Our target is the N-acetylglucosamine-1-phosphate uridyltransferase / glucosamine-1-phosphate N-acetyltransferase from Streptococcus, possibly just one domain of it.

Target sequence: MSNYAIILAAGKGTRMKSDLPKVLHKVAGISMLEHVFRSVGAIQPEKTVTVVGHKAELVEEVLAGQTEFVTQSEQLGTGHAVMMTEPILEGLSGHTLVIAGDTPLITGESLKNLIDFHINHKKCGYYLDC

Starting nanobody, numbered here sequentially along the chain: QVQLVESGGGLVQAGGSLRLSCAASGLTSRINAYGWFRQAPGKEREFVAAINRRGSTLYADSVKGRFTISRDNSKNTQYLQMNSLKPEDTAVYYCAAVTRAPGSRYGVYIYWGQGTQVTVSS

Computed backbone of the complex, before any changes:
């Protein structure tokens, strides 16, 4: 069974007046987005889609060549973002993990455990699966 | 290149039911998923439900168990069955569809309907 990932990176960050998206702020020397992308690698996704919006080109530079991108033109929440990825992920079988790009403390081990728990309990959460 | 027209909105008492329809026209074979969003006065538009070509669905937590999205591909129409309606469900409901957009940088478009008013009285 294949794994897929959706990384949510479209937001500005609440209350920020900066031109830099929140996901590009650094923790321990690399951006939050880069931490998340590295952790997602632990589930060995066949395809990763990064949802961009505010300052999309800055986000793209960080992950260029490593993920597909889709644009979320308005900040209408996770459901909207997942819906925007459907044309990319349609027809693919497996489990899709949805994760925010500003969660740098999430580890690859935690994501593997989440996927393994989901599989062992035969649950199909909405991650464009099944 | 896709047009969406909602119908079925109206006034209903709390606890009642209403069924919204959204008819798609134009390049409908390119539609990968349909969705519903809503916008209450003074609030941002929010996600309600989505359905893909295979019938897999996604719901906002606030409507799970009360609302059901469905689609009829032969009629290029999607539906939102809304049961156990509450005054908090009062909003303009918008139909949405996403398509692949060949030639664009990111390759995806979203199309919106005009909206239909749903008013739930207490």
């Amino acid at each position: 069974m294949s794994n897929y990932a959706i990384i949510l990176a479209a937001g500005k960050g609440t209350r920020m007046k900066s031109d830099l998206p929140k996901v590009l702020h650094k923790v321990a020397g690399i951006s939050m987005l880069e931490h998340v992308f590295r952790s997602v690698g632990a589930i060995q996704p066949e395809k990763t889609v990064t949802v961009v919006g505010h300052k999309a080109e800055l986000v793209e530079e960080v992950l260029a060549g490593q993920t597909e991108f889709v644009t979320q033109s308005e900040q209408l929440g996770t459901g909207h973002a997942v819906m925007m990825t459907e044309p990319i992920l349609e027809g693919l079988s497996g489990h899709t993990l949805v994760i925010a790009g500003d969660t740098p403390l999430i580890t690859g081990e935690s994501l593997k455990n989440l996927i393994d728990f989901h599989i062992n309990h035969k649950k199909c959460g909405y991650y464009l699966d099944c | 290149q896709v047009q969406l027209v909602e119908s079925g909105g109206g006034l209903v008492q709390a606890g009642g039911s209403l069924r919204l329809s959204c008819a798609a026209s134009g390049l409908t074979s390119r539609i990968n998923a349909y969705g519903w969003f809503r916008q209450a006065p003074g609030k941002e538009r929010e996600f309600v439900a989505a359905i893909n070509r295979r019938g897999s669905t996604l719901y906002a937590d606030s409507v799970k168990g009360r609302f059901t999205i469905s689609r009829d591909n032969s009629k290029n129409t999607q539906y939102l069955q809304m049961n156990s309606l509450k005054p908090e469900d009062t909003a303009v409901y918008y139909c949405a569809a996403v398509t692949r957009a060949p030639g664009s940088r990111y390759g995806v478009y979203i199309y919106w309907g005009q909206g239909t008013q749903v008013t739930v009285s207490s």

No one has measured affinity for these designs: the structures and the binding outcomes alike are computed predictions.

## Trial 1: V108K

We start in CDR3 of the binder. V108 sits against M84 and P87 of the target, and the change is V108K, a greasy side chain swapped for a long, charged one.

The variant is a far poorer predicted binder, so the starting design remains the working design. The model no longer places K108 with any confidence. A likely reason is that a positive charge is costly to bury beside nonpolar M84 and P87.

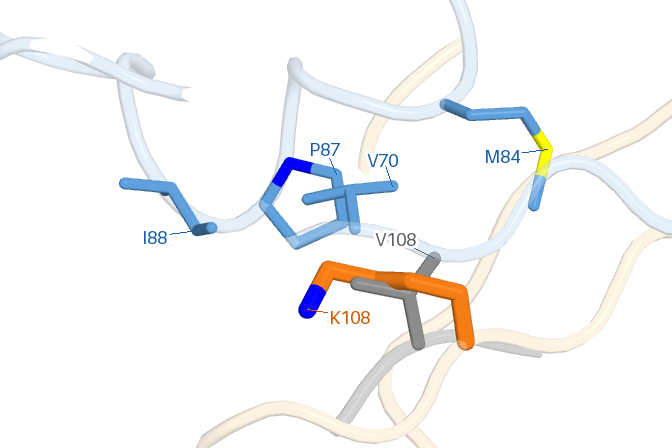
V108K in close-up, with the old side chain gray, the new one orange, and target residues V70, M84, P87 and I88 blue. These views use one predicted model apiece and draw its polar contacts as dashes; a bond that most other predictions lack is treated as absent in the text.

## Trial 2: S56N and V108I

Two changes go in together. In CDR2, S56 touches the target's Y126, and S56N keeps a polar side chain there. In CDR3, V108I enlarges the side chain facing M84 and P87.

Computed binding goes up, and both changes join the working design. N56 still meets Y126, while I108 now rests on P87 and I88. Y106 of the binder loses some of its contact with the target's E60. The extra nonpolar surface of isoleucine probably helps, though the pair doesn't let us separate it from S56N.

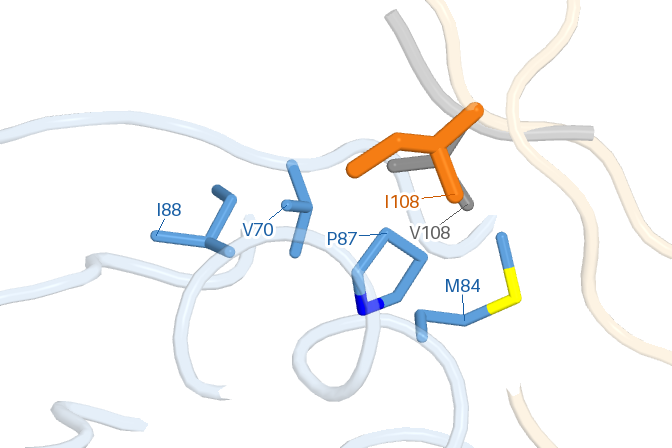
V108I, drawn with target residues V70, M84, P87 and I88.

## Trial 3: N32S

Now CDR1. N32 lies against E86 and P87 of the target and hydrogen-bonds to E90. N32S makes the side chain smaller but keeps it polar.

This one is predicted to strengthen binding, and S32 is carried forward. Serine keeps all of those contacts, including the hydrogen bond. Elsewhere on the binder, Y106 regains contact with E60 but gives up T71, and I108 reaches V70. These are small shifts, and they don't clearly explain the gain.

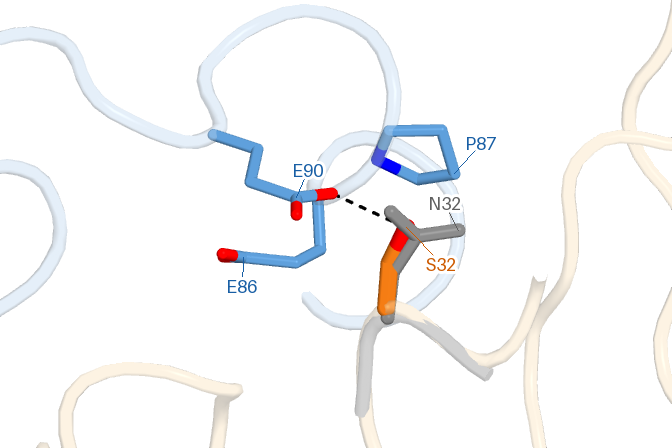
N32S, drawn with target residues E86, P87 and E90.

## Trial 4: R53H and R54N

Two neighbouring arginines in CDR2 change at once. R53 forms a salt bridge with the target's E90, and R54 makes light contact with G91, L92 and S93.

The modelled interface deteriorates, and both arginines stay. The binder settles into a different pose, where H53 has no lasting partner and N54 only grazes H121. Losing positive charge opposite E90 is a plausible cause, but the two changes can't be told apart.

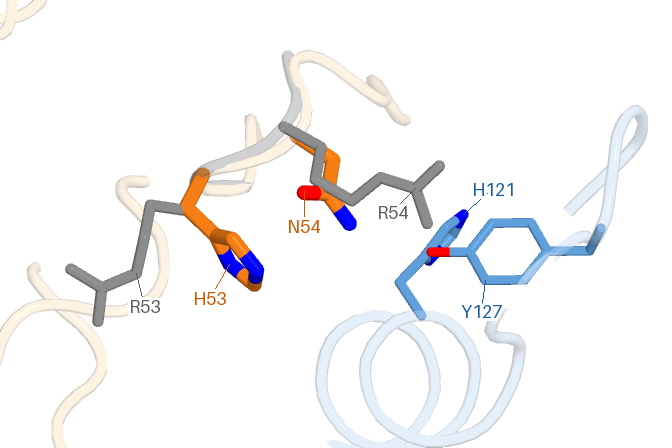
R53H and R54N, with the old binder laid onto the new pose and target residues H121 and Y127 drawn.

## Trial 5: T57I and I110V

T57, in CDR2, has no steady contact with the target. I110, in CDR3, sits against M84. T57I adds nonpolar bulk, and I110V trims some away.

Predicted affinity is lower, so the working design is unchanged. I57 still finds no steady partner, and V110 still touches M84. Around them, F47 loses M83, I108 loses I88 and W112 loses H80, while Y106 picks up V52 and T71. Valine may simply fill the space by M84 less well, but T57I could also share the blame.

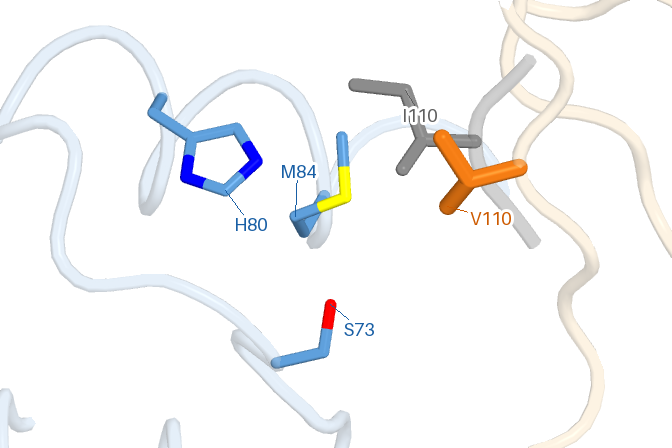
I110V, drawn with target residues S73, H80 and M84.

## Trial 6: G35E and I108L

G35, in CDR1, lies lightly against the target's M83. I108 touches V70, P87 and I88. G35E brings in bulk and negative charge, whereas I108L only reshapes a nonpolar side chain.

The result is a far poorer predicted binder, and neither change is kept. Neither new side chain is placed with confidence. Glutamate looks like the harsher change, being large and charged next to nonpolar M83, but this trial alone can't prove it.

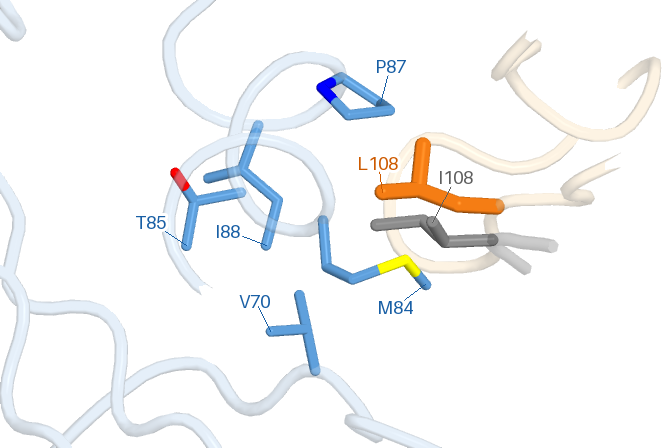
I108L, with the variant laid onto the earlier design's pose and target residues V70, M84, T85, P87 and I88 drawn.

## Trial 7: L58A

A single change in CDR2. L58 contacts the target's V82, and L58A cuts that side chain down to a stub.

Computed binding goes down sharply, so L58 stays. A58 makes no steady contact with the target. Since nothing else was altered, the drop belongs to this change, and the likely reason is the lost nonpolar surface.

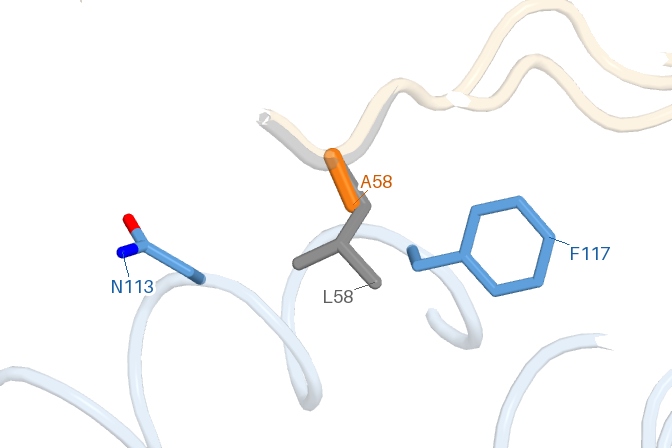
L58A, with the old binder laid onto the new pose and target residues N113 and F117 drawn.

## Trial 8: S32F and Y106W

S32 touches E86 and P87 of the target and hydrogen-bonds to E90. Y106, in CDR3, hydrogen-bonds to E60 and also lies against F69 and V70. Both positions receive large aromatic side chains.

The pair is predicted to weaken binding severely, and we keep S32 and Y106. F32 still touches E86, P87 and E90, but without the hydrogen bond. W106 ends up on I88 alone, and the binder's R105 loses its salt bridges with E57 and E60. Tryptophan's greater bulk may not fit where tyrosine did, though S32F could contribute too.

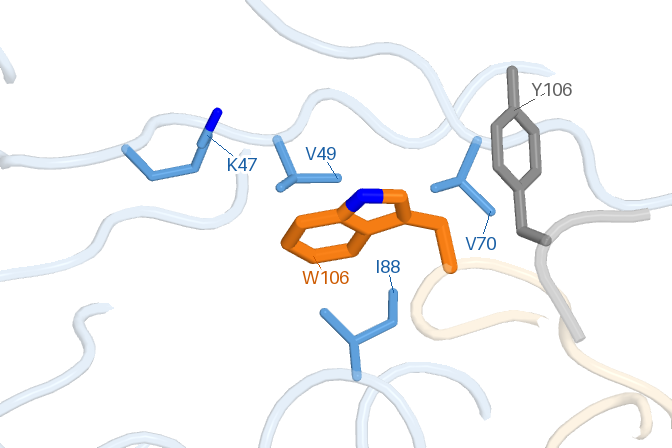
Y106W, with the old binder laid onto the new pose and target residues K47, V49, V70 and I88 drawn.

## Trial 9: S32R and T57D

Position 32 again, this time with a positive charge facing the target's E90. Alongside S32R comes T57D, at a position with no steady target contact.

The modelled interface deteriorates badly, and the working design stands. R32 does form a salt bridge with E90 and keeps P87, but contact with E86 is gone. D57 merely brushes Y126. On paper a new salt bridge sounds attractive, yet these contacts don't account for so large a drop.

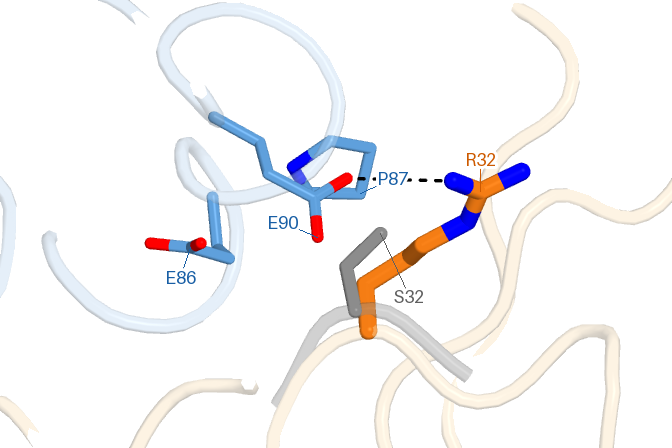
S32R, drawn with target residues E86, P87 and E90.

## Trial 10: I108V and Y109F

Back in CDR3, I108 touches V70, P87 and I88 of the target, and its neighbour Y109 lies lightly against M84. I108V shortens one side chain, and Y109F removes a hydroxyl from the other.

Predicted affinity is much lower, so neither change is adopted. The pose differs: V108 now pairs backbone to backbone with the target's T96 and V98 and touches H118, while F109 rests on the target's V98 and I99. The smaller valine may hold the original site less well, but we can't divide the loss between the two changes.

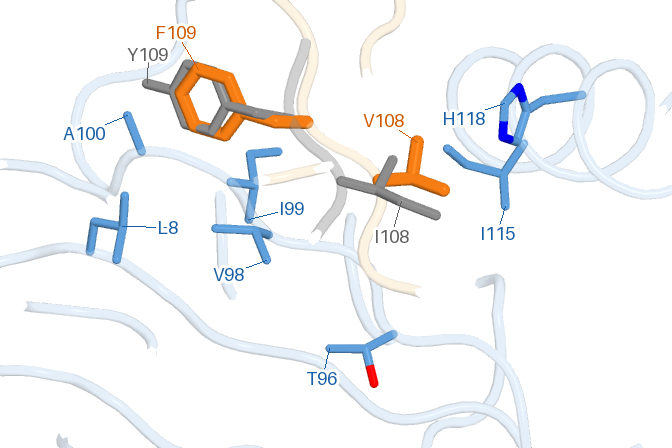
I108V and Y109F, with the old binder laid onto the new pose and target residues L8, T96, V98, I99, A100, I115 and H118 drawn.

## Trial 11: Y106H and Y109D

The same stretch of CDR3 gets two more polar side chains. Y106 hydrogen-bonds to E60 and touches F69 and V70, and Y109 has only light contact with M84.

This is a better predicted binder, and both changes enter the working design. H106 keeps the hydrogen bond to E60 and the contacts with F69 and V70, while D109 stays lightly on M84. Elsewhere, A33 gains M83 and R105 gains T71, but F47 loses M83, N52 loses its hydrogen bond to E86, and I108 loses V70. Histidine, both aromatic and polar, plausibly suits this mixed patch. How much D109 adds is unknown.

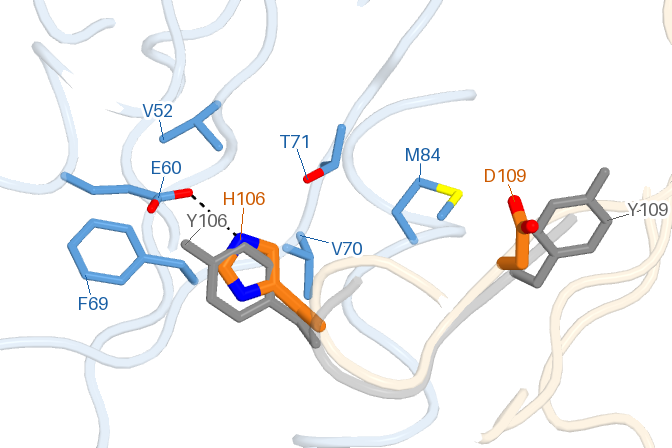
Y106H and Y109D, drawn with target residues V52, E60, F69, V70, T71 and M84.

## Trial 12: R54S and I110L

R54 lightly touches G91, L92 and S93 of the target, and I110 sits against M84. R54S removes length and charge, while I110L keeps the same nonpolar character in another shape.

Binding is predicted to weaken, and both original residues stay. S54 has no steady contact, while L110 still meets M84. There are gains elsewhere, including a salt bridge from R100 to E90, but A33 loses M83 and R105 loses T71. The shorter serine probably can't reach what arginine touched, though I110L may matter as well.

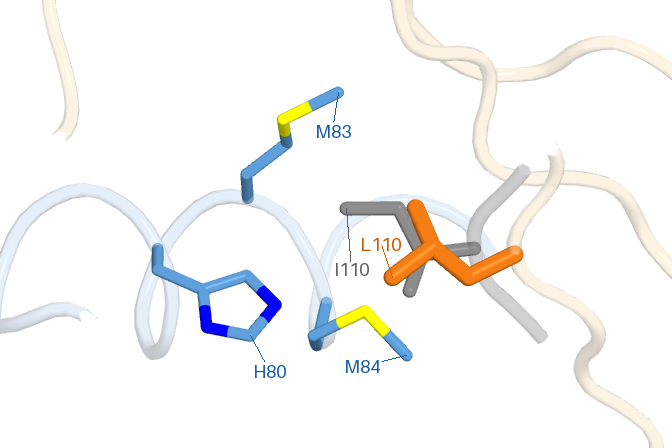
I110L, drawn with target residues H80, M83 and M84.

## Trial 13: G35N

Position 35 returns, this time alone. The glycine lies lightly against the target's M83, and G35N adds a polar, uncharged side chain.

Computed binding falls a long way, and G35 stays. N35 has no confidently modelled placement. With no charge involved, added bulk is the likeliest problem here.

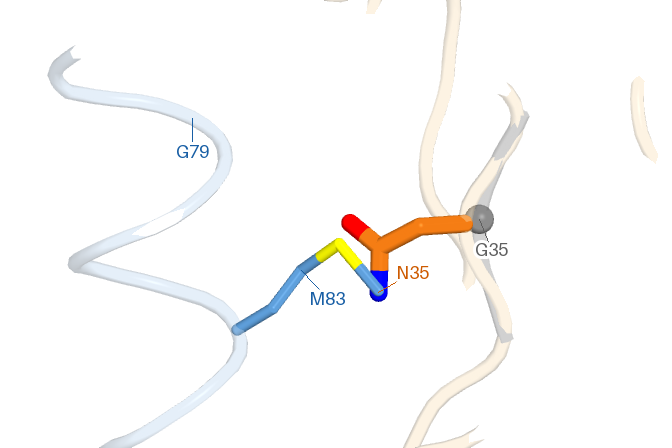
G35N, with the variant laid onto the earlier design's pose and target residues G79 and M83 drawn.

## Trial 14: H106M and I110L

H106 hydrogen-bonds to E60 and touches F69 and V70 of the target. H106M replaces it with a flexible nonpolar side chain, while I110L appears again opposite M84.

The outcome is a far poorer predicted binder, and H106 and I110 remain. M106 makes only faint contact with E68, F69 and I88. L110 reaches H80 as well as M84, but R105 loses its salt bridge with E60. Nonpolar methionine is a poor substitute for a polar partner to E60, a likely part of the loss.

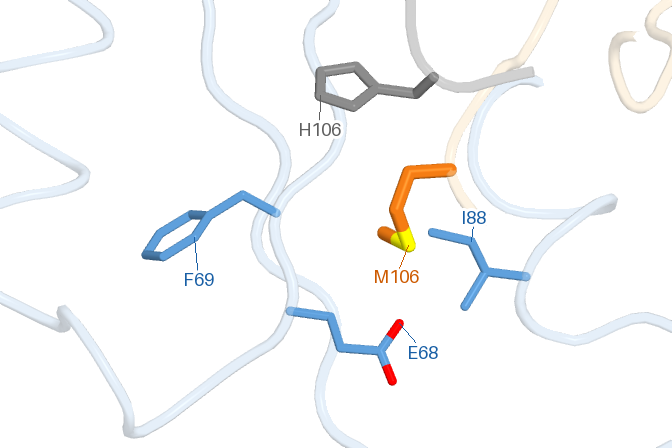
H106M, with the old binder laid onto the new pose and target residues E68, F69 and I88 drawn.

## Trial 15: N52S and I110R

In CDR2, N52 touches E86 and Y126 of the target. I110 again faces M84. N52S shortens a polar side chain, and I110R introduces a long, charged one.

The pair is predicted to weaken binding greatly, so the working design holds. S52 keeps E86 but not Y126. R110 hydrogen-bonds to the backbone of T71 and still touches M84, so it isn't short of contacts. The likely cost is placing a charge beside nonpolar M84, with N52S a possible contributor.

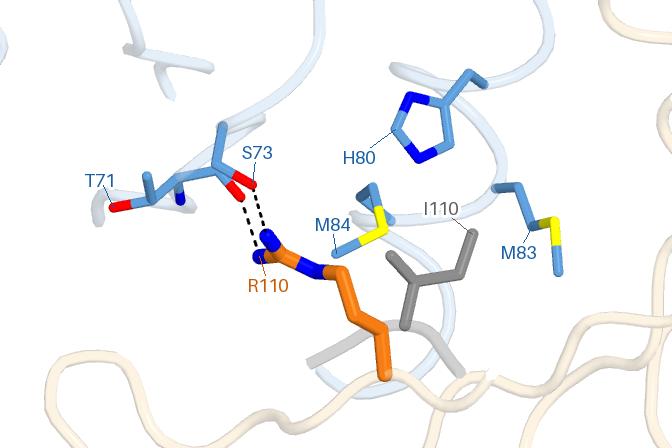
I110R, drawn with target residues T71, S73, H80, M83 and M84.

## Trial 16: S32N

This puts asparagine back at position 32, now in the updated design. S32 touches E86 and P87 and hydrogen-bonds to the target's E90.

Predicted affinity is essentially unchanged, and we keep serine. N32 makes the same contacts, and N52 gains a hydrogen bond to E86. Both side chains are small and polar, which fits the near tie.

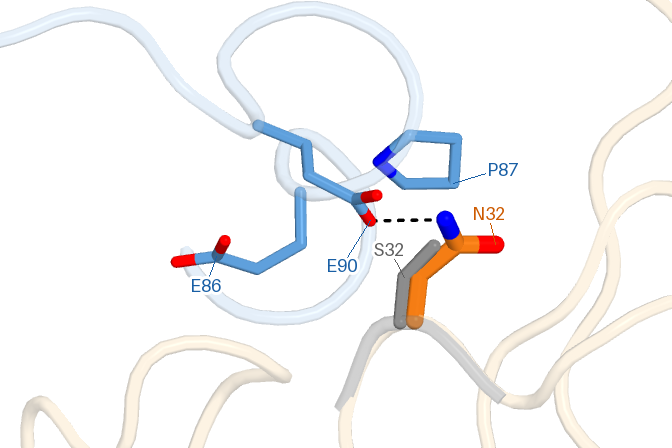
S32N, drawn with target residues E86, P87 and E90.

## Trial 17: G35D and I110Q

G35, lightly against M83, becomes a negatively charged aspartate. I110, against M84, becomes a polar glutamine.

The modelled interface deteriorates dramatically, and neither change is carried forward. Neither new side chain is confidently placed. Bulk at position 35 is a likely culprit, since G35N was harmful by itself, but I110Q may add to it.

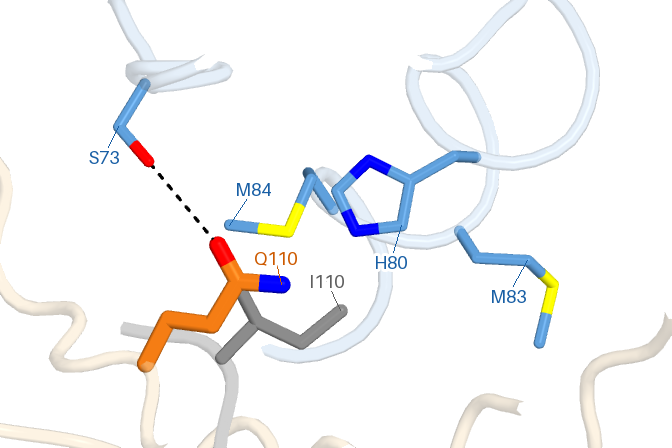
I110Q, drawn with target residues S73, H80, M83 and M84.

## Trial 18: R100K

R100, in CDR3, touches the target's P87 and hydrogen-bonds to its backbone. R100K keeps the positive charge on a different side chain.

Computed binding holds level, and R100 stays. K100 still touches P87, though that hydrogen bond is gone. Their shared length and charge may explain why the swap matters so little.

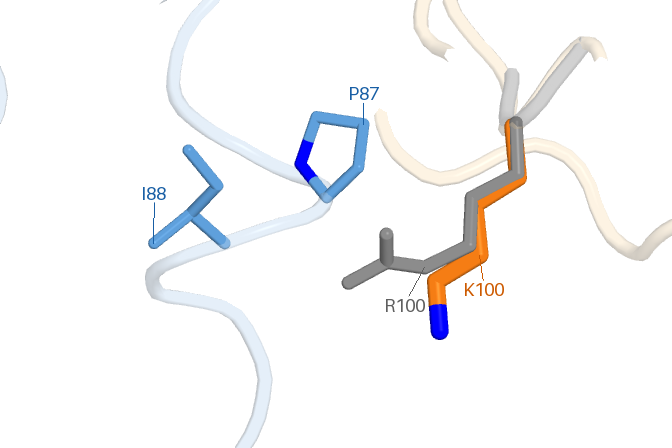
R100K, drawn with target residues P87 and I88.

## Where we end up

The working design after Trial 11 is the overall best, a far better predicted binder than the start. It carries N32S, S56N, Y106H, V108I and Y109D.

Final design: QVQLVESGGGLVQAGGSLRLSCAASGLTSRISAYGWFRQAPGKEREFVAAINRRGNTLYADSVKGRFTISRDNSKNTQYLQMNSLKPEDTAVYYCAAVTRAPGSRHGIDIYWGQGTQVTVSS

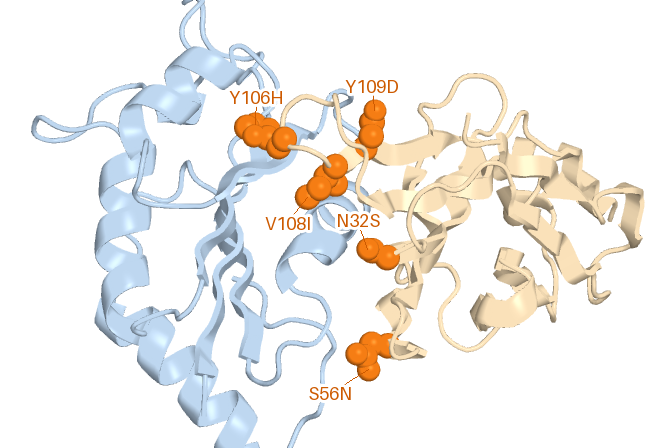
The whole final complex, with the target pale blue, the binder pale orange, and the side chains that differ from the start shown as orange spheres.

## What this target wants

The predictions favor a nonpolar centre with polar and charged contacts around it. At 108, facing P87 and I88, they favor isoleucine; lysine alone is strongly disfavored, while leucine and valine fail only in pairs. At 110, beside M84, isoleucine outlasts valine, leucine, arginine and glutamine, though none was tried alone. L58 should keep its bulk, and G35 should stay glycine.

Around that centre, position 32 favors a small polar side chain near E86 and E90: serine and asparagine both serve, while phenylalanine and arginine appear only in losing pairs. Position 106 favors an aromatic side chain that can hydrogen-bond to E60. Histidine and tyrosine both do so in the models, whereas tryptophan and methionine lose that bond, again in paired trials. R53 and R54 are best left as arginines, with R53 facing E90, though their separate worth is untested. At 100, arginine or lysine will do.

N56 and D109 arrived alongside other changes, so their own value remains open. The main things to avoid are bulk at 35, a trimmed side chain at 58, and charge at 108. A new contact is no guarantee either: R32 and R110 both gained one in variants that were predicted to bind far worse.